# Fitting a minibinder to an ABM domain

How does a small protein grip a surface that is partly oily and partly charged? Covering hydrophobic side chains releases water, but covering polar groups is costly unless they find new partners. Our target, an ABM domain-containing protein from Pseudomonadota, poses both problems.

Target sequence: MSSLKKYAFGTLIAVTAFISSQAAMAQIALQPSPNGEVALVVNFEVKPGAEAEFEKVFHRSVTCSRLEPGNITFNVHKILGTERNYVLYEVWRNEAAVNSHFARPYTVALFSMFDRNLARPLSEGGLRFVRDLLPQARMAPANTDPTSVAECR

Starting minibinder, 81 residues: MKFALEMLMMRIRRQMERAGPETRRQLREVLRRLERMERGGSDDETIIRQLREIIRMLARRNTPENQVYIEILENMIEVLQ

Predicted starting complex, target first:
């Protein structure tokens, strides 16, 4: 009976290894809210010494993203009381709007900056799709176009 | 480059959920190439060449969706130059 328990314990170790392998294959999947909006909360942990570049690239991204007619909210915040933690809350009118945003040159540059300057990859739980618990009425789309602004091209 | 590739692949996988057989076959090959690039190990010149090859593959079928993928890939090349 004791010898059989040892072999059963070894089987559990093999199952644990399989679970660890699956956890390393995380993929981000887009999840719209029931009302069709796409909202994200993104938590960033920035590498020591990378804060200035992180903030500079995000200043461009915020400026340009807020000019997109499909943008409802785009707010990035330094988390007070931390050395290098930031949070972004963004809301897009629909999937087409967020897809347009993902294709923009300032967004692709932002994504490339994440590879250089984040201490933790966003694929490790830093990016989450969310919904409002109490949805708000939305204003009409902005009558602006980021391609009219040189830094946004 | 890794995160930009992940976001592009997310978008492609979402399209494949609703795509017909020919589009799905093309996009599966594109995904395979992007997944290899995401694993890393290449210098910027090699990455740019690989991105241009994928752009040529997508350009063979002139659809609105492929044009957007091409724009994203061109923006990735711009960042590396």

All structures and binding outcomes here are computed, not measured. The binder meets the target with helices 1 and 4. Each mutant makes its swaps in the baseline, the best binder so far.

## The outskirts and the polar contacts

Problem: Imagine swapping E to D at position 35 and Q to K at position 81, neither in steady contact with the target. How would affinity compare?

Solution: Predicted affinity is roughly unchanged, so the baseline stays. The new residues make no steady contact either, which probably explains the indifference.

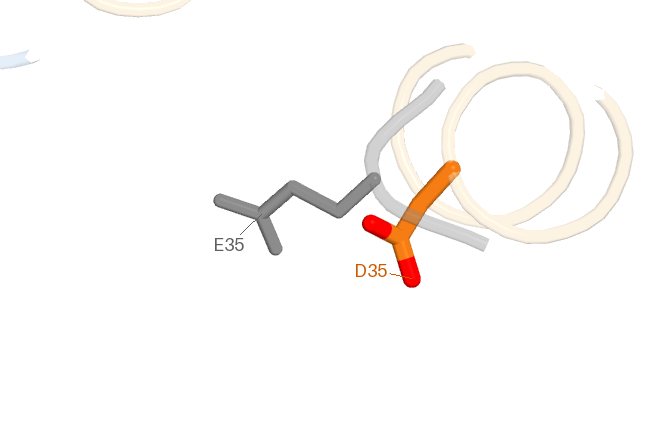
E to D at position 35, with no target residue near enough to draw; close-ups show old side chains gray, new ones orange and target residues blue. Here and below, any dashes link polar atoms that lie close in one sampled model; the description keeps to bonds found in a majority of the models.

Problem: Binder R14 touches target L30 and salt-bridges E95, while binder N75 hydrogen-bonds to the target's A103 backbone and touches P105 and V108. With R to W at position 14 and N to I at position 75, do we lose affinity?

Solution: Yes, predicted affinity falls sharply, and no reliable bound arrangement emerges. Lost polar pairing or tryptophan's bulk could be responsible, but the swaps cannot be separated.

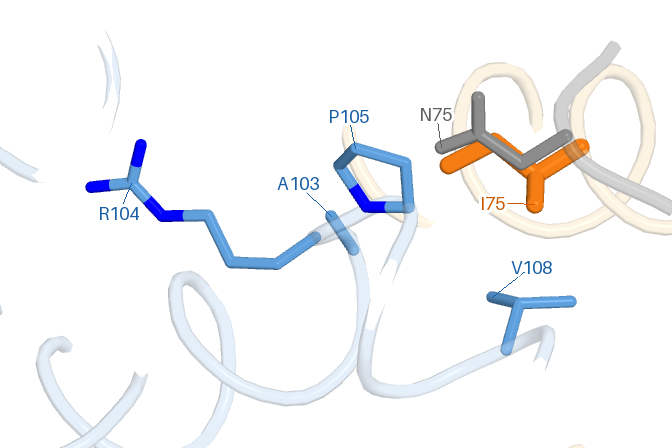
N to I at position 75, beside target A103, P105 and V108.

## The hydrophobic face

Problem: Binder M37, in helix 2, has no steady target contact, and I72 rests on target A103. Does M to I at position 37 with I to F at position 72 hurt or help?

Solution: It is predicted to help, and the pair enters the baseline. I37 stays off the interface, while F72 spreads across target F102, A103, V108 and F111. That wider coverage is a plausible cause, though neither swap is tested alone.

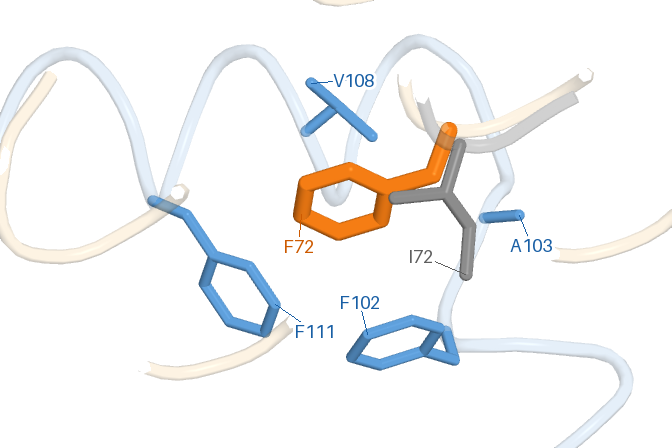
I to F at position 72, with target F102, A103, V108 and F111.

Problem: Binder F3 lies against target F111, F114 and L122, and its backbone hydrogen-bonds to D115. Is F to D at position 3 an upgrade?

Solution: No, it's a large predicted downgrade, and we discard it. The backbone bond survives, but the F111 contact goes and the binder shifts. Aspartate probably suffers both from its oily surroundings and from repulsion by target D115.

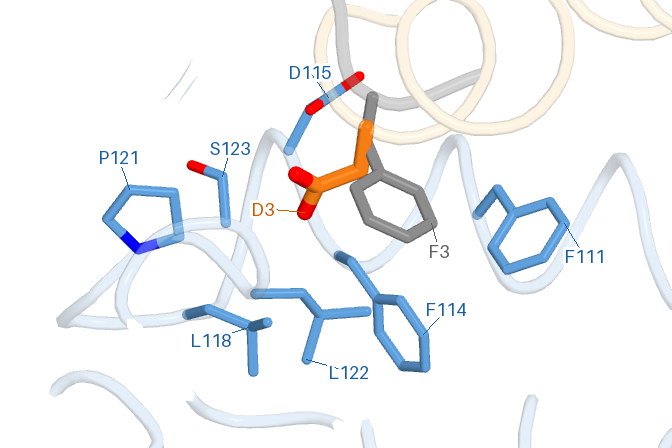
F to D at position 3, with target F111, F114, D115 and L122.

Problem: Binder V68 grazes target F102 and A103, beside the patch F72 covers. Rate V to I at position 68 with F to V at position 72 as positive, negative or null.

Solution: Null, by prediction, so the baseline holds. V72 keeps only target F102 and A103, while I68 settles against A103. One swap may offset the other, or the ring may be dispensable.

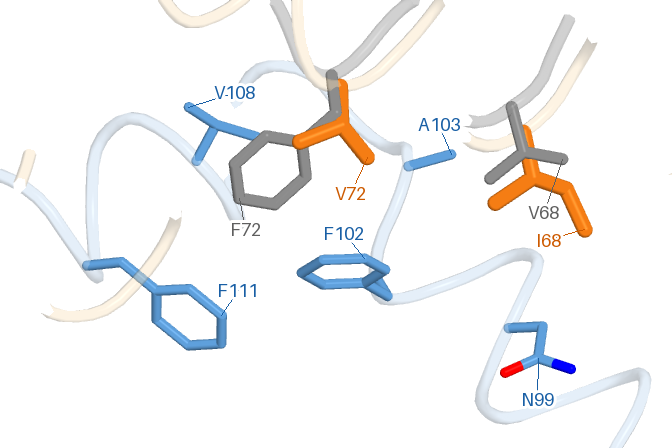
F to V at position 72 and V to I at position 68, near target F102 and A103.

Problem: Binder F72 spans target F102, A103, V108 and F111. How would affinity compare with only F to L at position 72?

Solution: Computed affinity is comparable, and F72 stays. Leucine reaches all of these except F111, suggesting that an aromatic ring is optional here.

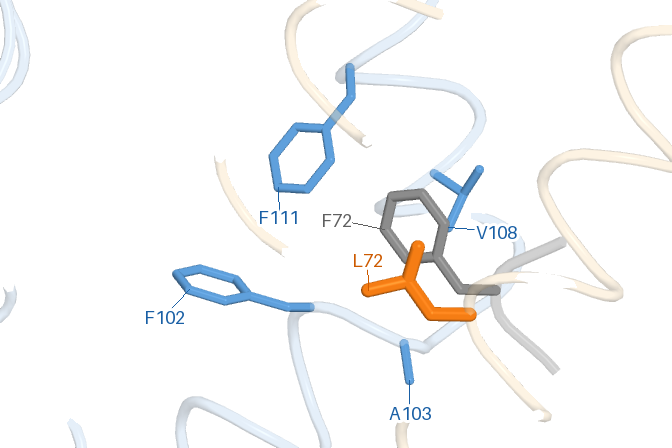
F to L at position 72, with target F102, A103, V108 and F111.

Problem: Binder M7 contacts target I28, F102 and F111. If we swap M to I at position 7, do we lose affinity?

Solution: No, we gain it in the prediction, and I7 joins the baseline. It keeps both phenylalanines and releases I28, while binder M10 regains target L30 and F102. The stiffer, branched side chain may seat helix 1 better.

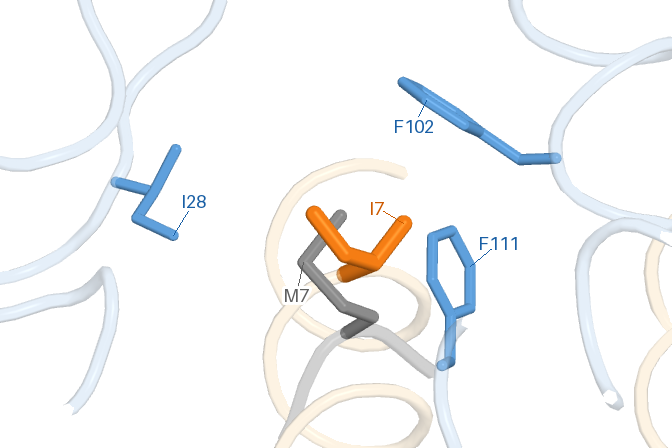
M to I at position 7, with target I28, F102 and F111.

Problem: Binder M1 and F3 make backbone hydrogen bonds to target D115, and F3 nestles among I28, F111, F114 and L122. Does M to F at position 1 with F to W at position 3 hurt or help?

Solution: It hurts badly in the prediction and is dropped. No trustworthy complex forms. Tryptophan may overfill the pocket, but position 1 could share the blame.

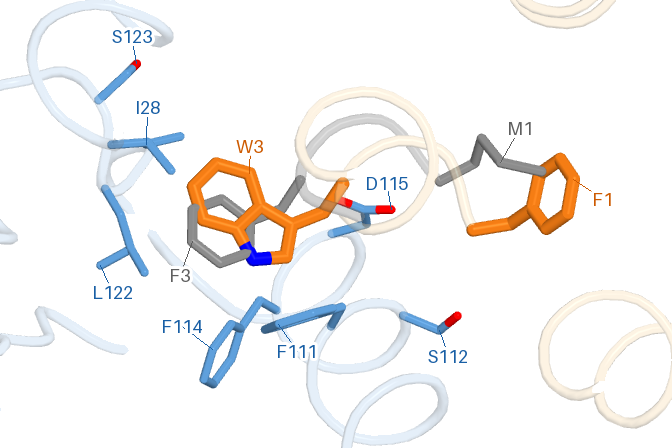
F to W at position 3 and M to F at position 1, near target F111, F114 and D115.

Problem: Binder M10 touches target I28, A29, L30 and F102, while F72 covers F102, A103, V108 and F111. Is M to Y at position 10 with F to W at position 72 an upgrade?

Solution: No, it's a predicted downgrade, so both are left behind. Y10 loses target L30 and F102, and W72 loses V108 and F111. One or both rings probably fit poorly.

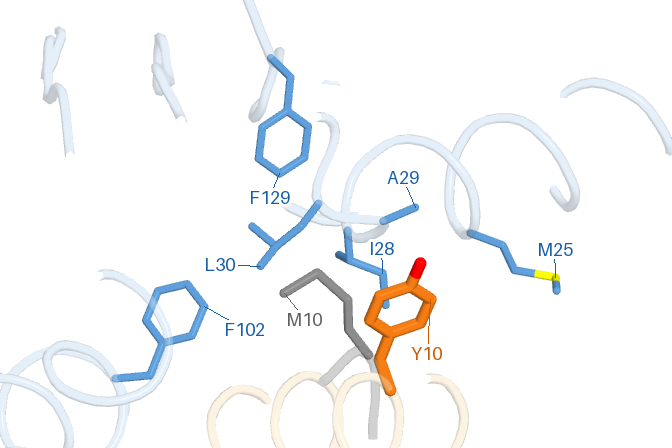
M to Y at position 10, with target I28, A29, L30 and F102.

Problem: Binder V79 touches target V108 and S112. How does V to L at position 79 rate for affinity?

Solution: Most likely null, by computation, and valine stays. Leucine keeps target V108 and trades S112 for A109, apparently an even exchange.

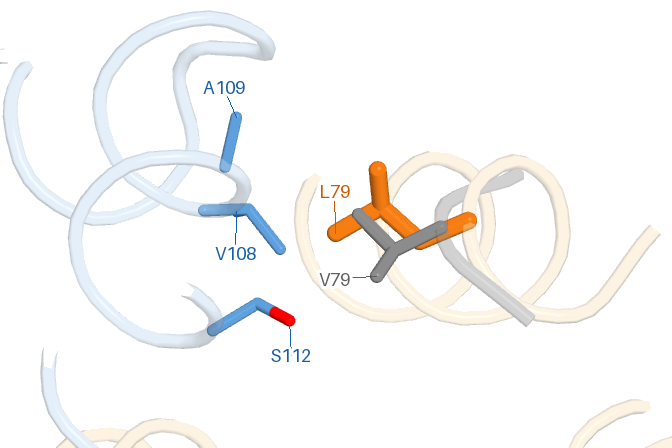
V to L at position 79, with target V108, A109 and S112.

## Around the rim

Problem: Binder E6 brushes target S123, and R13 leans on target Q27. How would affinity compare after E to Q at position 6 and R to K at position 13?

Solution: It is expected to be similar, leaving the baseline unchanged. Q6 makes only glancing contacts, and K13 moves to target M25. These edge contacts seem to carry little weight.

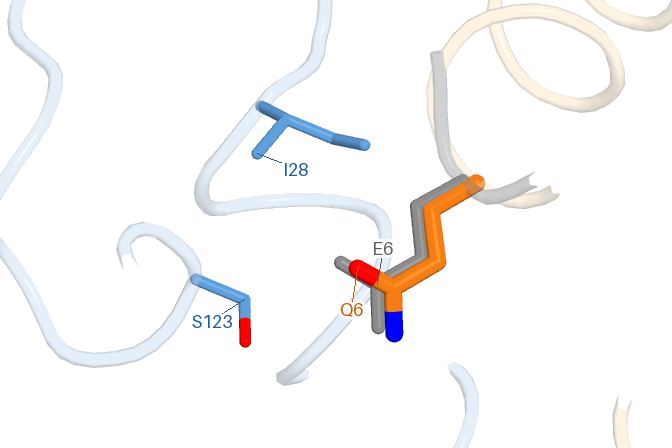
E to Q at position 6, near target I28 and S123.

Problem: Binder E71 rests against target A103. With E to R at position 71, do we lose affinity?

Solution: Yes, predicted affinity plunges, so E71 stays. Arginine only skims A103, and binder R18 loses its salt bridge to target E95. Those changes hardly explain so large a drop; repulsion from nearby target R104 is one possibility.

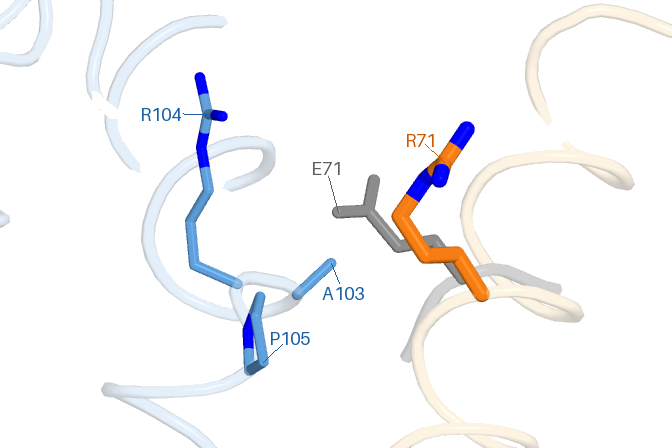
E to R at position 71, near target A103, R104 and P105.

Problem: Binder R11 hydrogen-bonds to target N99 and touches F102, while R14 touches target L30 and P32 and salt-bridges E95. Does R to M at position 11 with R to N at position 14 hurt or help?

Solution: It helps predicted binding, and both swaps are carried forward. M11 lies on target N99 and F102, N14 keeps L30 and hydrogen-bonds to E95, and binder M10 gains target F129. Together they may spare the cost of burying charge while still giving E95 a partner.

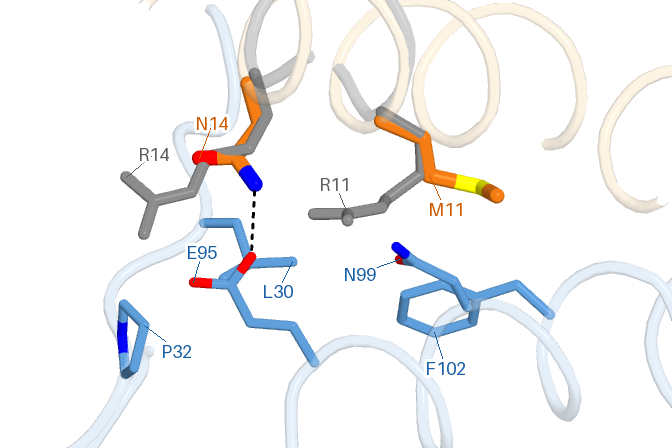
R to M at position 11 and R to N at position 14, with target L30, E95, N99 and F102.

Problem: Binder A4 touches target F111, and E71 touches target A103. Is A to M at position 4 with E to M at position 71 an upgrade?

Solution: No, it's predicted to be a sideways move, and is not kept. M4 adds target S112, and M71 retains A103. Position 71 apparently can do without its negative charge.

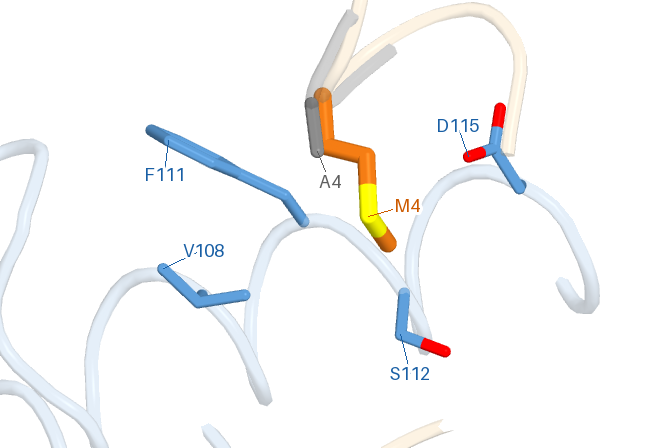
A to M at position 4, with target F111 and S112.

Problem: Binder M1 hydrogen-bonds to target D115 through its backbone. Is M to T at position 1 positive, negative or null?

Solution: The prediction is null, so M1 stays. Threonine makes the same bond, presumably because it needs only the main chain.

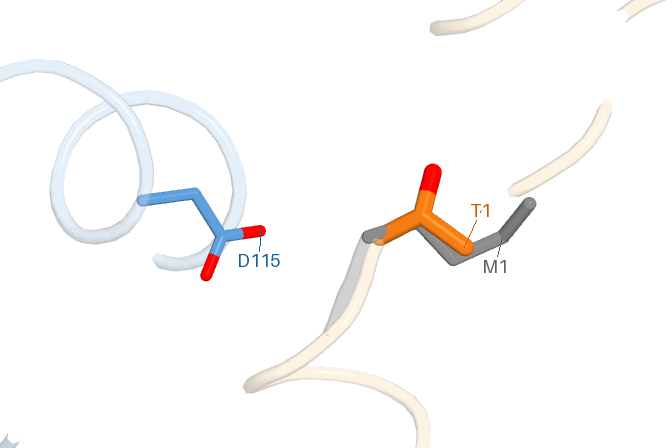
M to T at position 1, beside target D115.

Problem: Binder N14 hydrogen-bonds to target E95, and binder N75 to the target's A103 backbone. How would affinity compare with N to M at position 14 and N to V at position 75?

Solution: Predicted affinity is lower, and both asparagines stay. The replacements make nonpolar contacts, but both hydrogen bonds vanish, and binder M10 slips off target I28, A29 and L30. At least one bond probably matters.

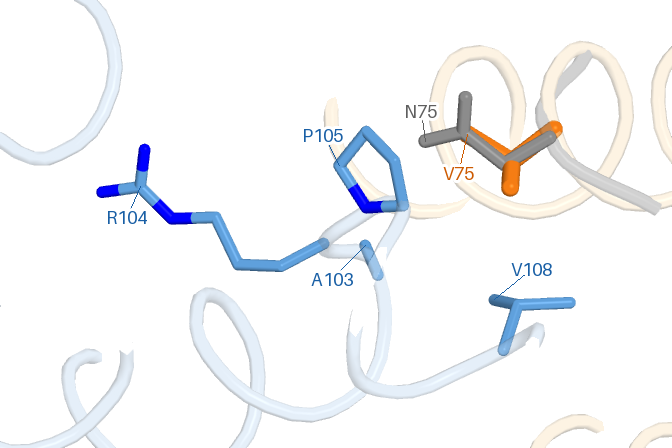
N to V at position 75, with target A103, P105 and V108.

Problem: Binder F72 still covers target F102, A103, V108 and F111. With F to H at position 72, do we lose affinity?

Solution: No, predicted affinity holds, and the baseline stands. Histidine touches target A103, V108 and F111 and hydrogen-bonds to the F102 backbone, perhaps compensating for its greater polarity.

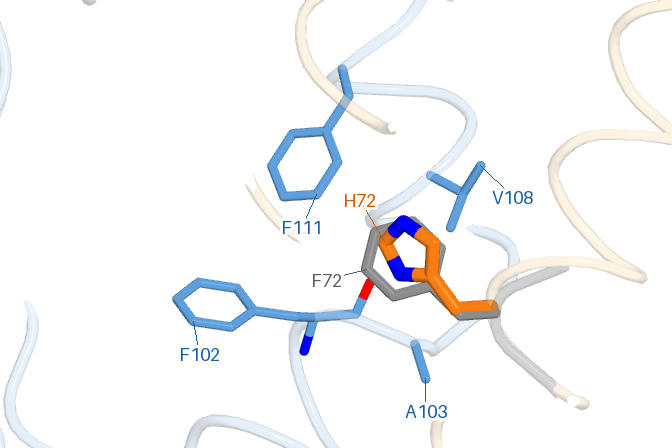
F to H at position 72, with target F102, A103, V108 and F111.

## What the target wants

The best design carries I7, M11, N14, I37 and F72. It is predicted to bind far better than the start, with a confidently modelled interface.

Final sequence: MKFALEILMMMIRNQMERAGPETRRQLREVLRRLERIERGGSDDETIIRQLREIIRMLARRNTPENQVYIEFLENMIEVLQ

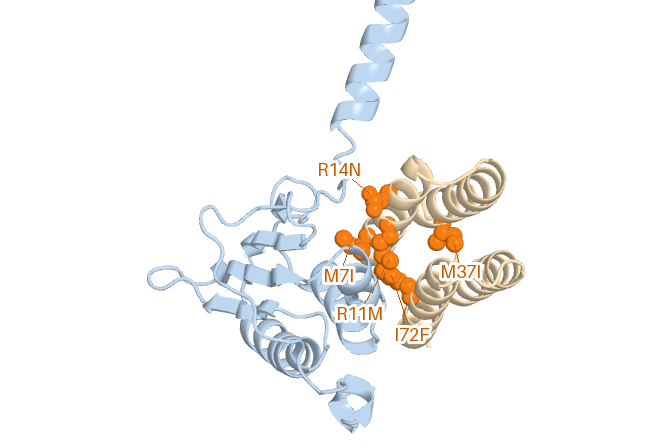
The final complex, with the target pale blue, the binder pale orange and changed side chains as orange spheres.

The predictions favor hydrophobic cover for target F102 and F111 and their neighbors: phenylalanine at binder position 3, isoleucine at 7, and methionine at 10 and 11. Position 72 works with phenylalanine and accepts leucine or histidine.

Around that core, they favor polar partners: the binder's N-terminal backbone for target D115, N14 and R18 for target E95, and N75 for the target's A103 backbone.

They argue against aspartate at binder position 3, arginine at 71, and making 14 and 75 both nonpolar. Larger aromatics also fare poorly when paired at 1 and 3 or at 10 and 72, so a close fit seems to count for more than bulk.